# Fitting a minibinder to an HpcH/HpaI aldolase domain

How can a small protein grip a surface that mixes greasy side chains, charged groups and strand backbone? Nonpolar groups gain from escaping water, but polar groups buried with them need new partners. That is the problem posed by this bacterial HpcH/HpaI aldolase/citrate lyase domain-containing protein.

Target sequence: MELRVNRAKQKLANGEIVTIVSGITHPDDIDAVGPLGFDGIWLEGEHGATDASDLGNLTRACDIWGMTSVARINLNEQGLIYRTLDRGAQAIVVPHVNNAAEARNVVEGGKFTPKGKRGMFTSRQGLGVSNYFDSANDQPDVNSSHRGHHRMGKLR

Starting binder, 87 residues: MEEELEEEEEEDEEEERFKARLKALGLDEEVREYLLRKFRRLKRFARRRRPLSIMFIVPQEDKKTPKLRTLQVDMRGPPSFFEEERN

The two are predicted to dock like this:
Amino acid sequence: MELRVNRAKQKLANGEIVTIVSGITHPDDIDAVGPLGFDGIWLEGEHGATDASDLGNLTRACDIWGMTSVARINLNEQGLIYRTLDRGAQAIVVPHVNNAAEARNVVEGGKFTPKGKRGMFTSRQGLGVSNYFDSANDQPDVNSSHRGHHRMGKLR
Amino acid sequence: MEEELEEEEEEDEEEERFKARLKALGLDEEVREYLLRKFRRLKRFARRRRPLSIMFIVPQEDKKTPKLRTLQVDMRGPPSFFEEERN
């Protein structure tokens, strides 16, 4: 079995427009919008109630509908980064990344060895995936990467 | 399903504000129409007491590093775009 497709990343690589719905706090609302053809769901953790205990069900609902779960967290902290990914988020947005050291910290928290320091654990997205630790390093950071000071796309 | 429900005449005002913001961003007519269809679909199925917004990313087509634009429109109030693109 292969790693679950990150729809938003795939569409961006193909030069296609990506659409994301925000304001959702309950998996039933993800189901309500699921048939509408959006590519991703923005899960707000900085100002909202979304935390690790909520993420599992929210990301499950995203997976059911083939939508990329994009989790915004409130700190550039490696434990928070990898726990968010371990709860099934396919993309992560880390605030206030302004230099190379901070961008490296994001990569270290989000990537498995040798690319980072994320704990080698087979989370839900990895269950049944034979090459999980390699393939996972290629996917979860498409729209949340902060390499080179890109925060959800450095403007210009 | 019909979308300008008689229960909420303000839904038409939201659509017009969304159109105006897309045009102000300089997006092609085809791109604006695509995003408008997504907006209409979301309004048709969204519960009116739950504020939902649409964000989108339009890749650059000139083969250089794509510019990522983030635009979020609050469906219940005046359009509120992410200002990161204006800084």

All structures and verdicts on binding here are computed predictions, untested by experiment.

At the start, the binder's helix 2 lies across target I17, V21, L36 and F38, while its strand 1 forms backbone hydrogen bonds with target V18, I20 and S22. Each mutant is built from the running best and compared with it. Residues belong to the binder unless marked as the target's.

## Helix 2 and the chain around it

Problem: What do the swaps R41K and L42V do to helix 2?

Solution: They are predicted to impair binding. K41 preserves the hydrogen bond to target L36's backbone, but the shorter V42 reaches target F38 without reaching V21. The binder shifts, and Y34 leaves target I17.

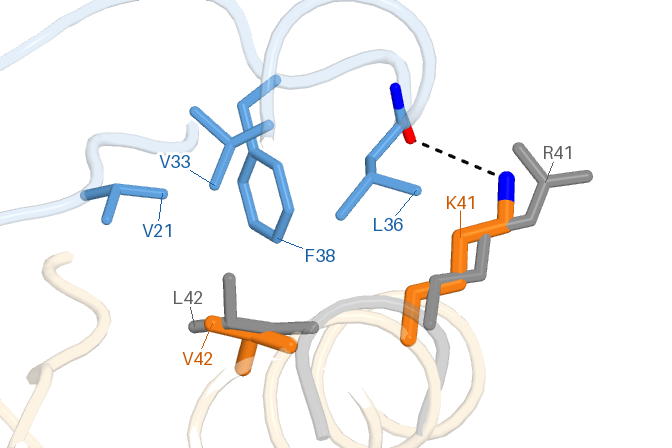
R41K and L42V near target V21, V33, L36 and F38, with old side chains gray, new ones orange and target residues blue. The close-ups each come from a single predicted structure, whose polar contacts are dashed; the text counts only contacts that most of the models share.

Problem: And if R41K comes with P51S, in the loop before strand 1?

Solution: This mutant outperforms in silico and becomes the running best. K41 now only grazes target L36, and S51, like proline, skims target S22 and G23. The repositioned binder brings L68 against target W42, though P59 leaves target I17. Since R41K appears in both mutants, L42V looks the likelier culprit before.

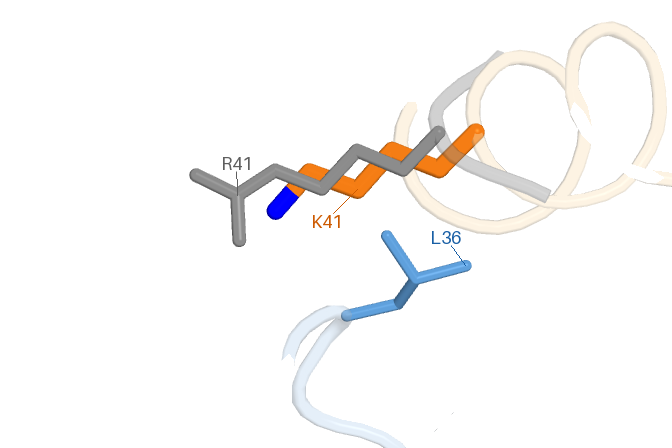
R41K beside target L36.

Problem: How does L42Y fare with the terminal swap N87E?

Solution: The calculation strongly disfavors it. Y42 holds target F38 but loses V21, and E87 gives up a faint touch on target H96. L68 also leaves target W42. Tyrosine may be too bulky and polar for leucine's place.

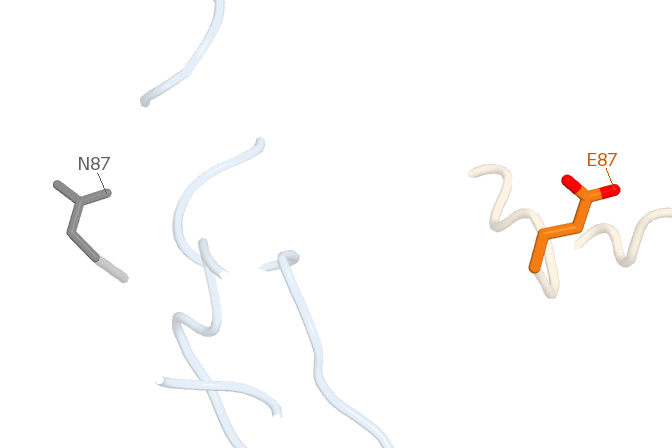
N87E, with the old binder laid onto the new pose and no target residue close enough to draw.

## Strand 1 and its neighbors

Problem: What follows from I57V in strand 1 and P79V in strand 3?

Solution: The pair is expected to reduce affinity. V57 retains isoleucine's contacts with target L12 and M152 and its backbone bond to target V18, while position 79 stays off the target. The binder shifts and L68 loses target W42, but the swapped residues' own contacts explain little.

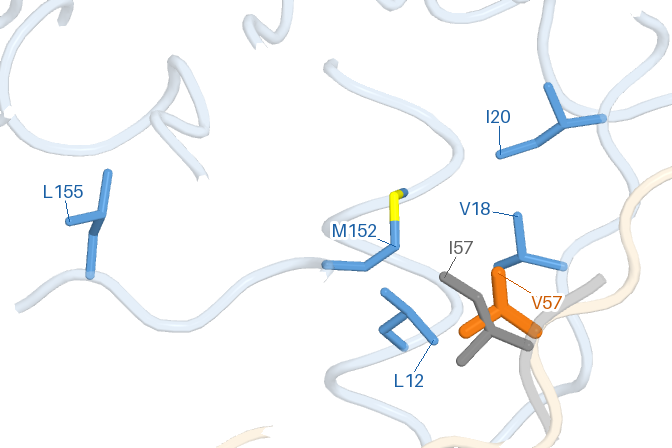
I57V among target L12, V18, I20 and M152.

Problem: Can strand 1 take S53L and M55F?

Solution: This mutant underperforms badly in silico, and its placement is too uncertain to read contacts from. S53 and M55 normally pair with the backbone of target S22 and I20, with methionine also against target W42. Larger side chains might crowd that pairing.

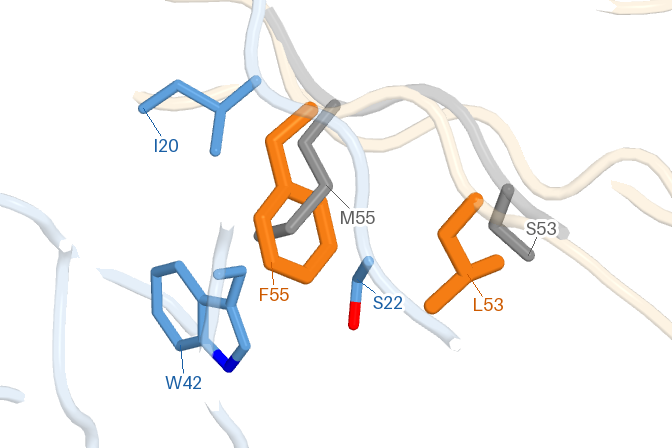
S53L and M55F near target I20, S22 and W42.

Problem: What about I54V with P59H, just past the strand?

Solution: Predicted binding suffers greatly. V54 still meets target F38, but H59 keeps only target G15, where proline also covers E16. L68 slips off target W42. Losing proline's rigid ring may matter, though neither swap is tested alone.

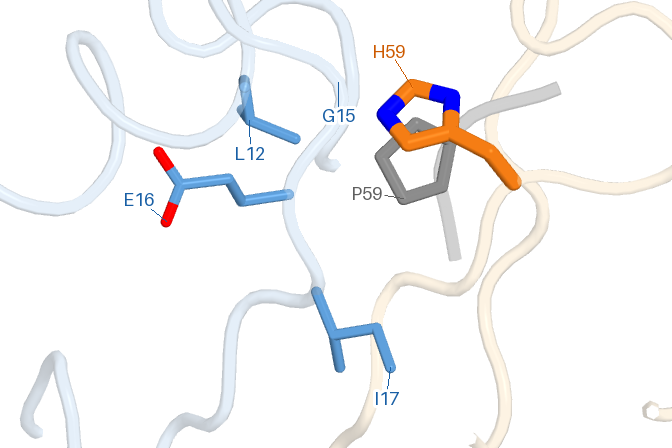
P59H near target G15, E16 and I17.

Problem: How do L35V in helix 2 and I54F combine?

Solution: They are disfavored by the calculation. F54 adds target V21 to its contact with F38, but V35 loses leucine's light touch on target I17 and T19, and L68 leaves target W42. A broader contact at one position does not guarantee a better whole.

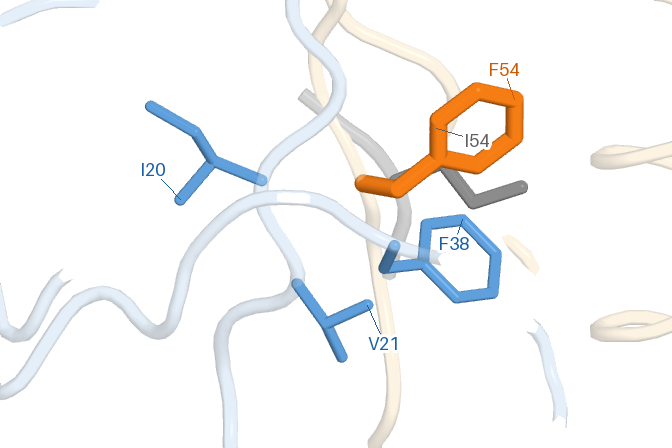
I54F near target I20, V21 and F38.

Problem: What happens with S53N and M55L?

Solution: The mutant is predicted to impair binding. Both backbone bonds survive, and L55 meets target I20, S22 and W42 as methionine does. The binder moves, but the contacts offer no explanation.

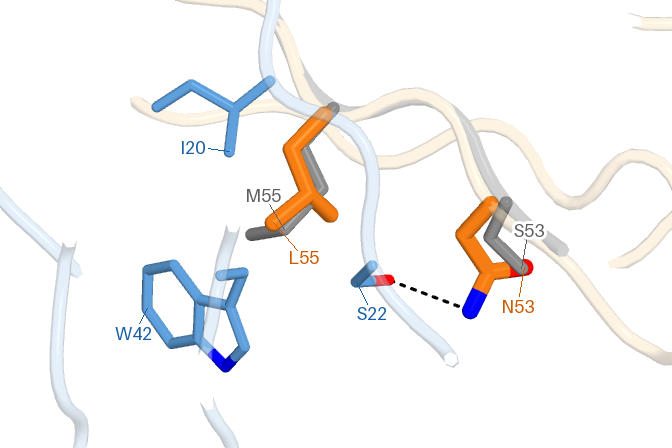
S53N and M55L beside target I20, S22 and W42.

## The face of helix 2 and the strands beside it

Problem: What comes of Y34F in helix 2 and P78N in strand 3?

Solution: They are expected to enhance affinity, and both are kept. Without the hydroxyl, F34 covers target T19 as well as I17, while position 78 stays clear of the target. L35 gains target I17 and M55 gains target M152, although L68 loses target W42. A plain hydrocarbon ring plausibly suits this largely nonpolar patch.

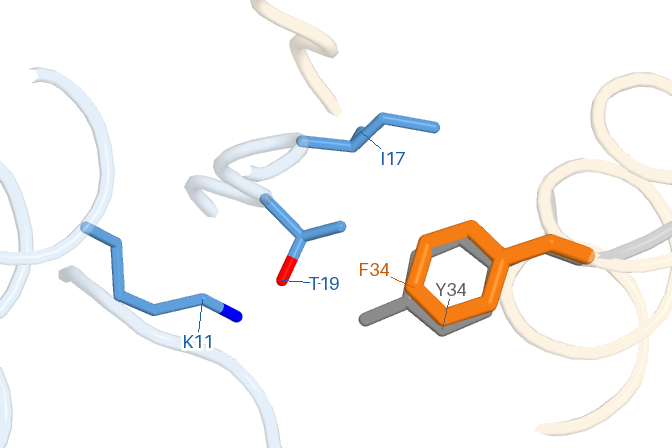
Y34F near target K11, I17 and T19.

Problem: How does F45T in helix 2 fare with E84L in strand 3?

Solution: It underperforms in silico. F45 spans target A32, V33 and L36, whereas T45 reaches only A32. L84 finds target V93, but L35 leaves target I17 and K41 loses its bond to target L36's backbone.

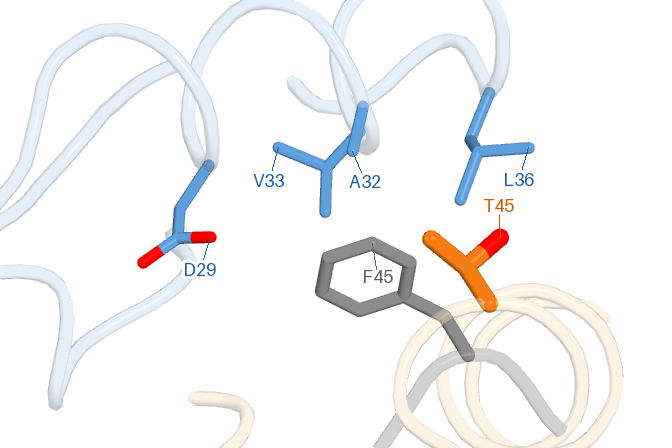
F45T near target A32, V33 and L36.

Problem: What if M55L is paired with V58F, just beyond strand 1?

Solution: Favored by the calculation, this becomes the running best. L55 keeps the backbone bond to target I20 and the contact with W42, but releases M152. F58 takes valine's place against target I17, and F56 joins it. More aromatic cover for that isoleucine may help; M55L's mixed showing suggests that its effect depends on context.

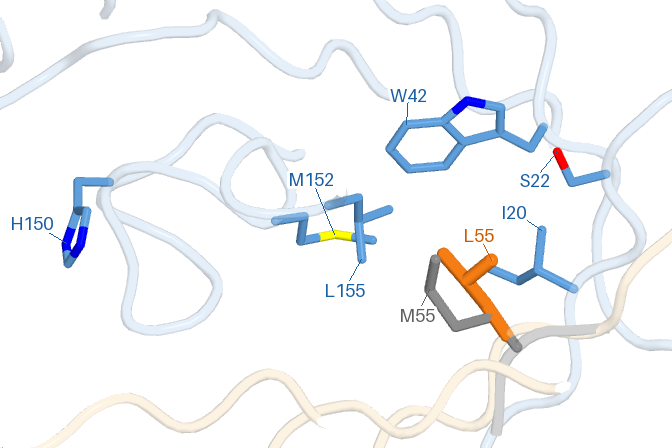
M55L among target I20, S22, W42 and M152.

Problem: What do K41P and the strand 2 swap R69Q bring?

Solution: Affinity is expected to fall. P41 touches target L36 but cannot donate the hydrogen bond that lysine is by now making to its backbone, and proline may distort the helix. K38 loses target T19 and F45 loses target L36. Position 69 makes no lasting contact either way.

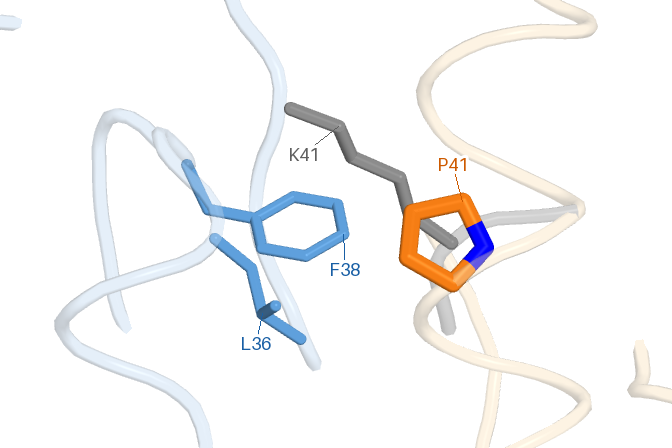
K41P near target L36 and F38.

Problem: What is the effect of the loop swap R49W with E84R?

Solution: The calculation disfavors them. Neither residue at 49 settles on the target, while R84 forfeits glutamate's hydrogen bond and packing with target H149. That loss may account for the result.

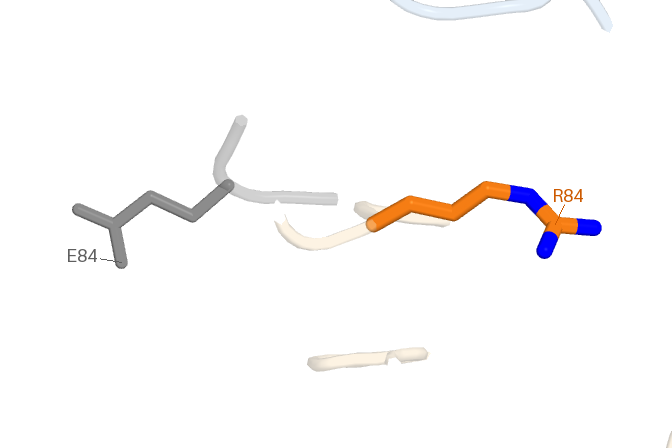
E84R, with the old binder laid onto the new pose and no target residue near enough to show.

Problem: How does L42V behave alongside R69K?

Solution: This mutant is predicted to impair binding. V42 again keeps target F38 and loses V21, even as K41 gains target F38. Position 69 remains unengaged, which points to valine being too short here.

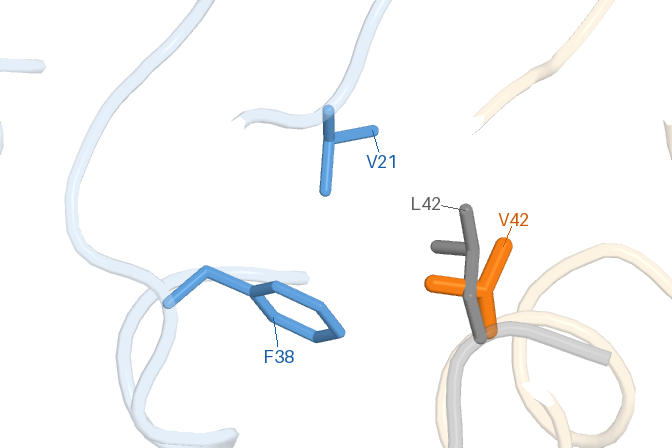
L42V beside target V21 and F38.

## Strand 3 and the helix 2 region

Problem: What do S51E and the strand 3 swap F82L change?

Solution: Predicted binding is about the same, so the running best stands. E51 brushes target S22 and G23 just as serine does. L82 trades a glancing contact with target L155 for packing against H150.

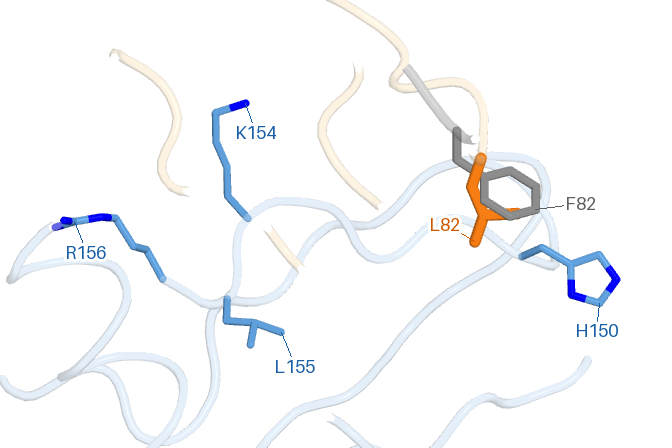
F82L near target H150, K154 and L155.

Problem: What happens when F45G accompanies P79V?

Solution: The pair is predicted to improve binding and is carried forward. G45 gives up the ring's cover of target A32, V33 and L36, and V79 stays off the target. The binder resettles with R49 against target A32 and L52 against target V21, while L42 leaves V21 and K41 loses its hydrogen bond. Glycine may allow a fit that threonine does not, but the partner swaps differ, so this is uncertain.

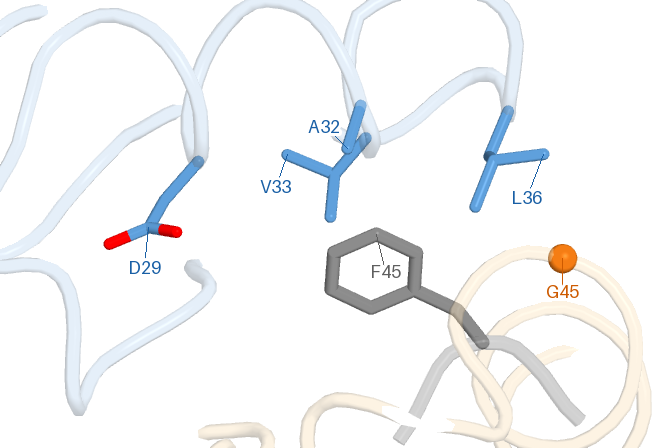
F45G near target D29, A32, V33 and L36.

Problem: How do the neighboring swaps E84I and E85H fare?

Solution: They outperform in silico, giving a new running best. Neither glutamate holds the target at this stage, whereas I84 rests against target W42 and H85 pairs its backbone with target S144. F82 also reaches target W42, and L68 takes over target L12 from I57. Shedding charge may let strand 3 lie against the tryptophan.

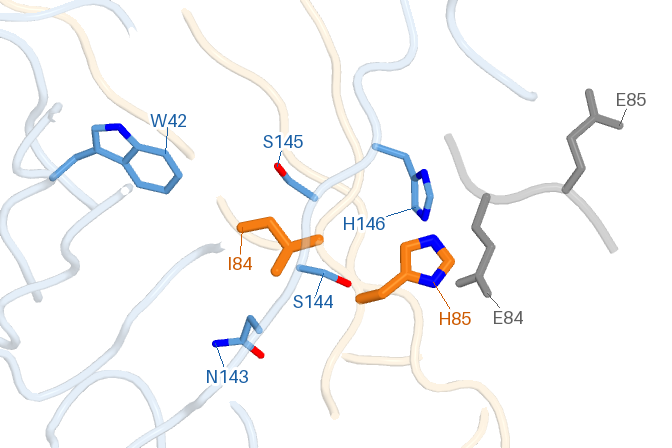
E84I and E85H near target W42, N143, S144 and S145, with the old binder laid onto the new pose.

Problem: What results from L42I with F82D?

Solution: The calculation finds little difference, and neither swap is kept. I42 reaches target V21 as well as F38, while D82 abandons target W42 and only skims H150. Gain and loss may cancel.

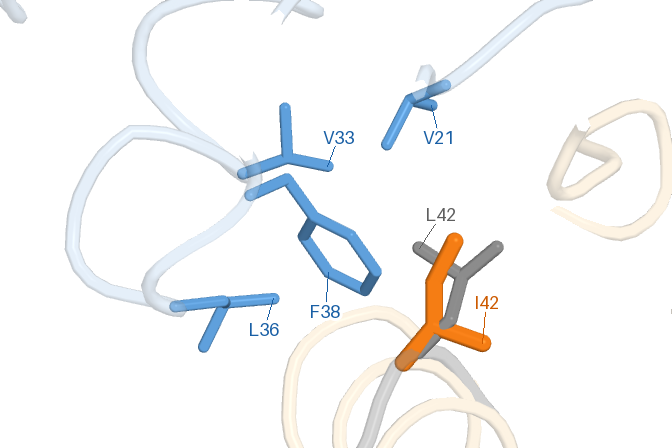
L42I near target V21, V33, L36 and F38.

## What this target asks of a binder

The overall best is the mutant that adds E84I and E85H to Y34F, R41K, F45G, P51S, M55L, V58F, P78N and P79V. It far outperforms the start in silico, with a confidently modelled interface.

Final sequence: MEEELEEEEEEDEEEERFKARLKALGLDEEVREFLLRKFRKLKRGARRRRSLSILFIFPQEDKKTPKLRTLQVDMRGNVSFFEIHRN

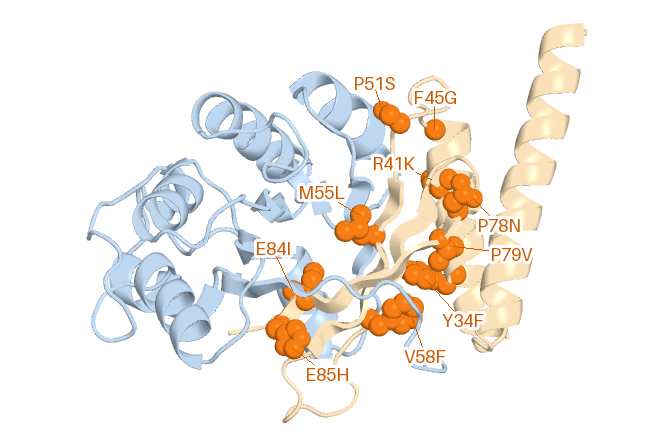
The final complex, with the target pale blue, the binder pale orange and side chains that differ from the start as orange spheres.

The predictions favor backbone pairing surrounded by nonpolar cover. S53, L55 and I57 pair with target S22, I20 and V18, and H85 with target S144. F34, L35, F56, F58 and P59 gather around target I17. Aliphatic L42 and I54 meet target F38, while L55, F82 and I84 cover target W42, though position 82 appears tolerant.

Long basic side chains suit the polar groups: K38 bonds to the backbone of target G37, and R49 forms a salt bridge with target D29. Position 45 can be as small as glycine when R49 and L52 make contacts nearby.

The predictions argue against valine or tyrosine at 42, proline at 41, histidine at 59, arginine at 84, and enlarging 53 and 55 together. Because the swaps come in pairs, these warnings are firmer for the combinations than for any single residue.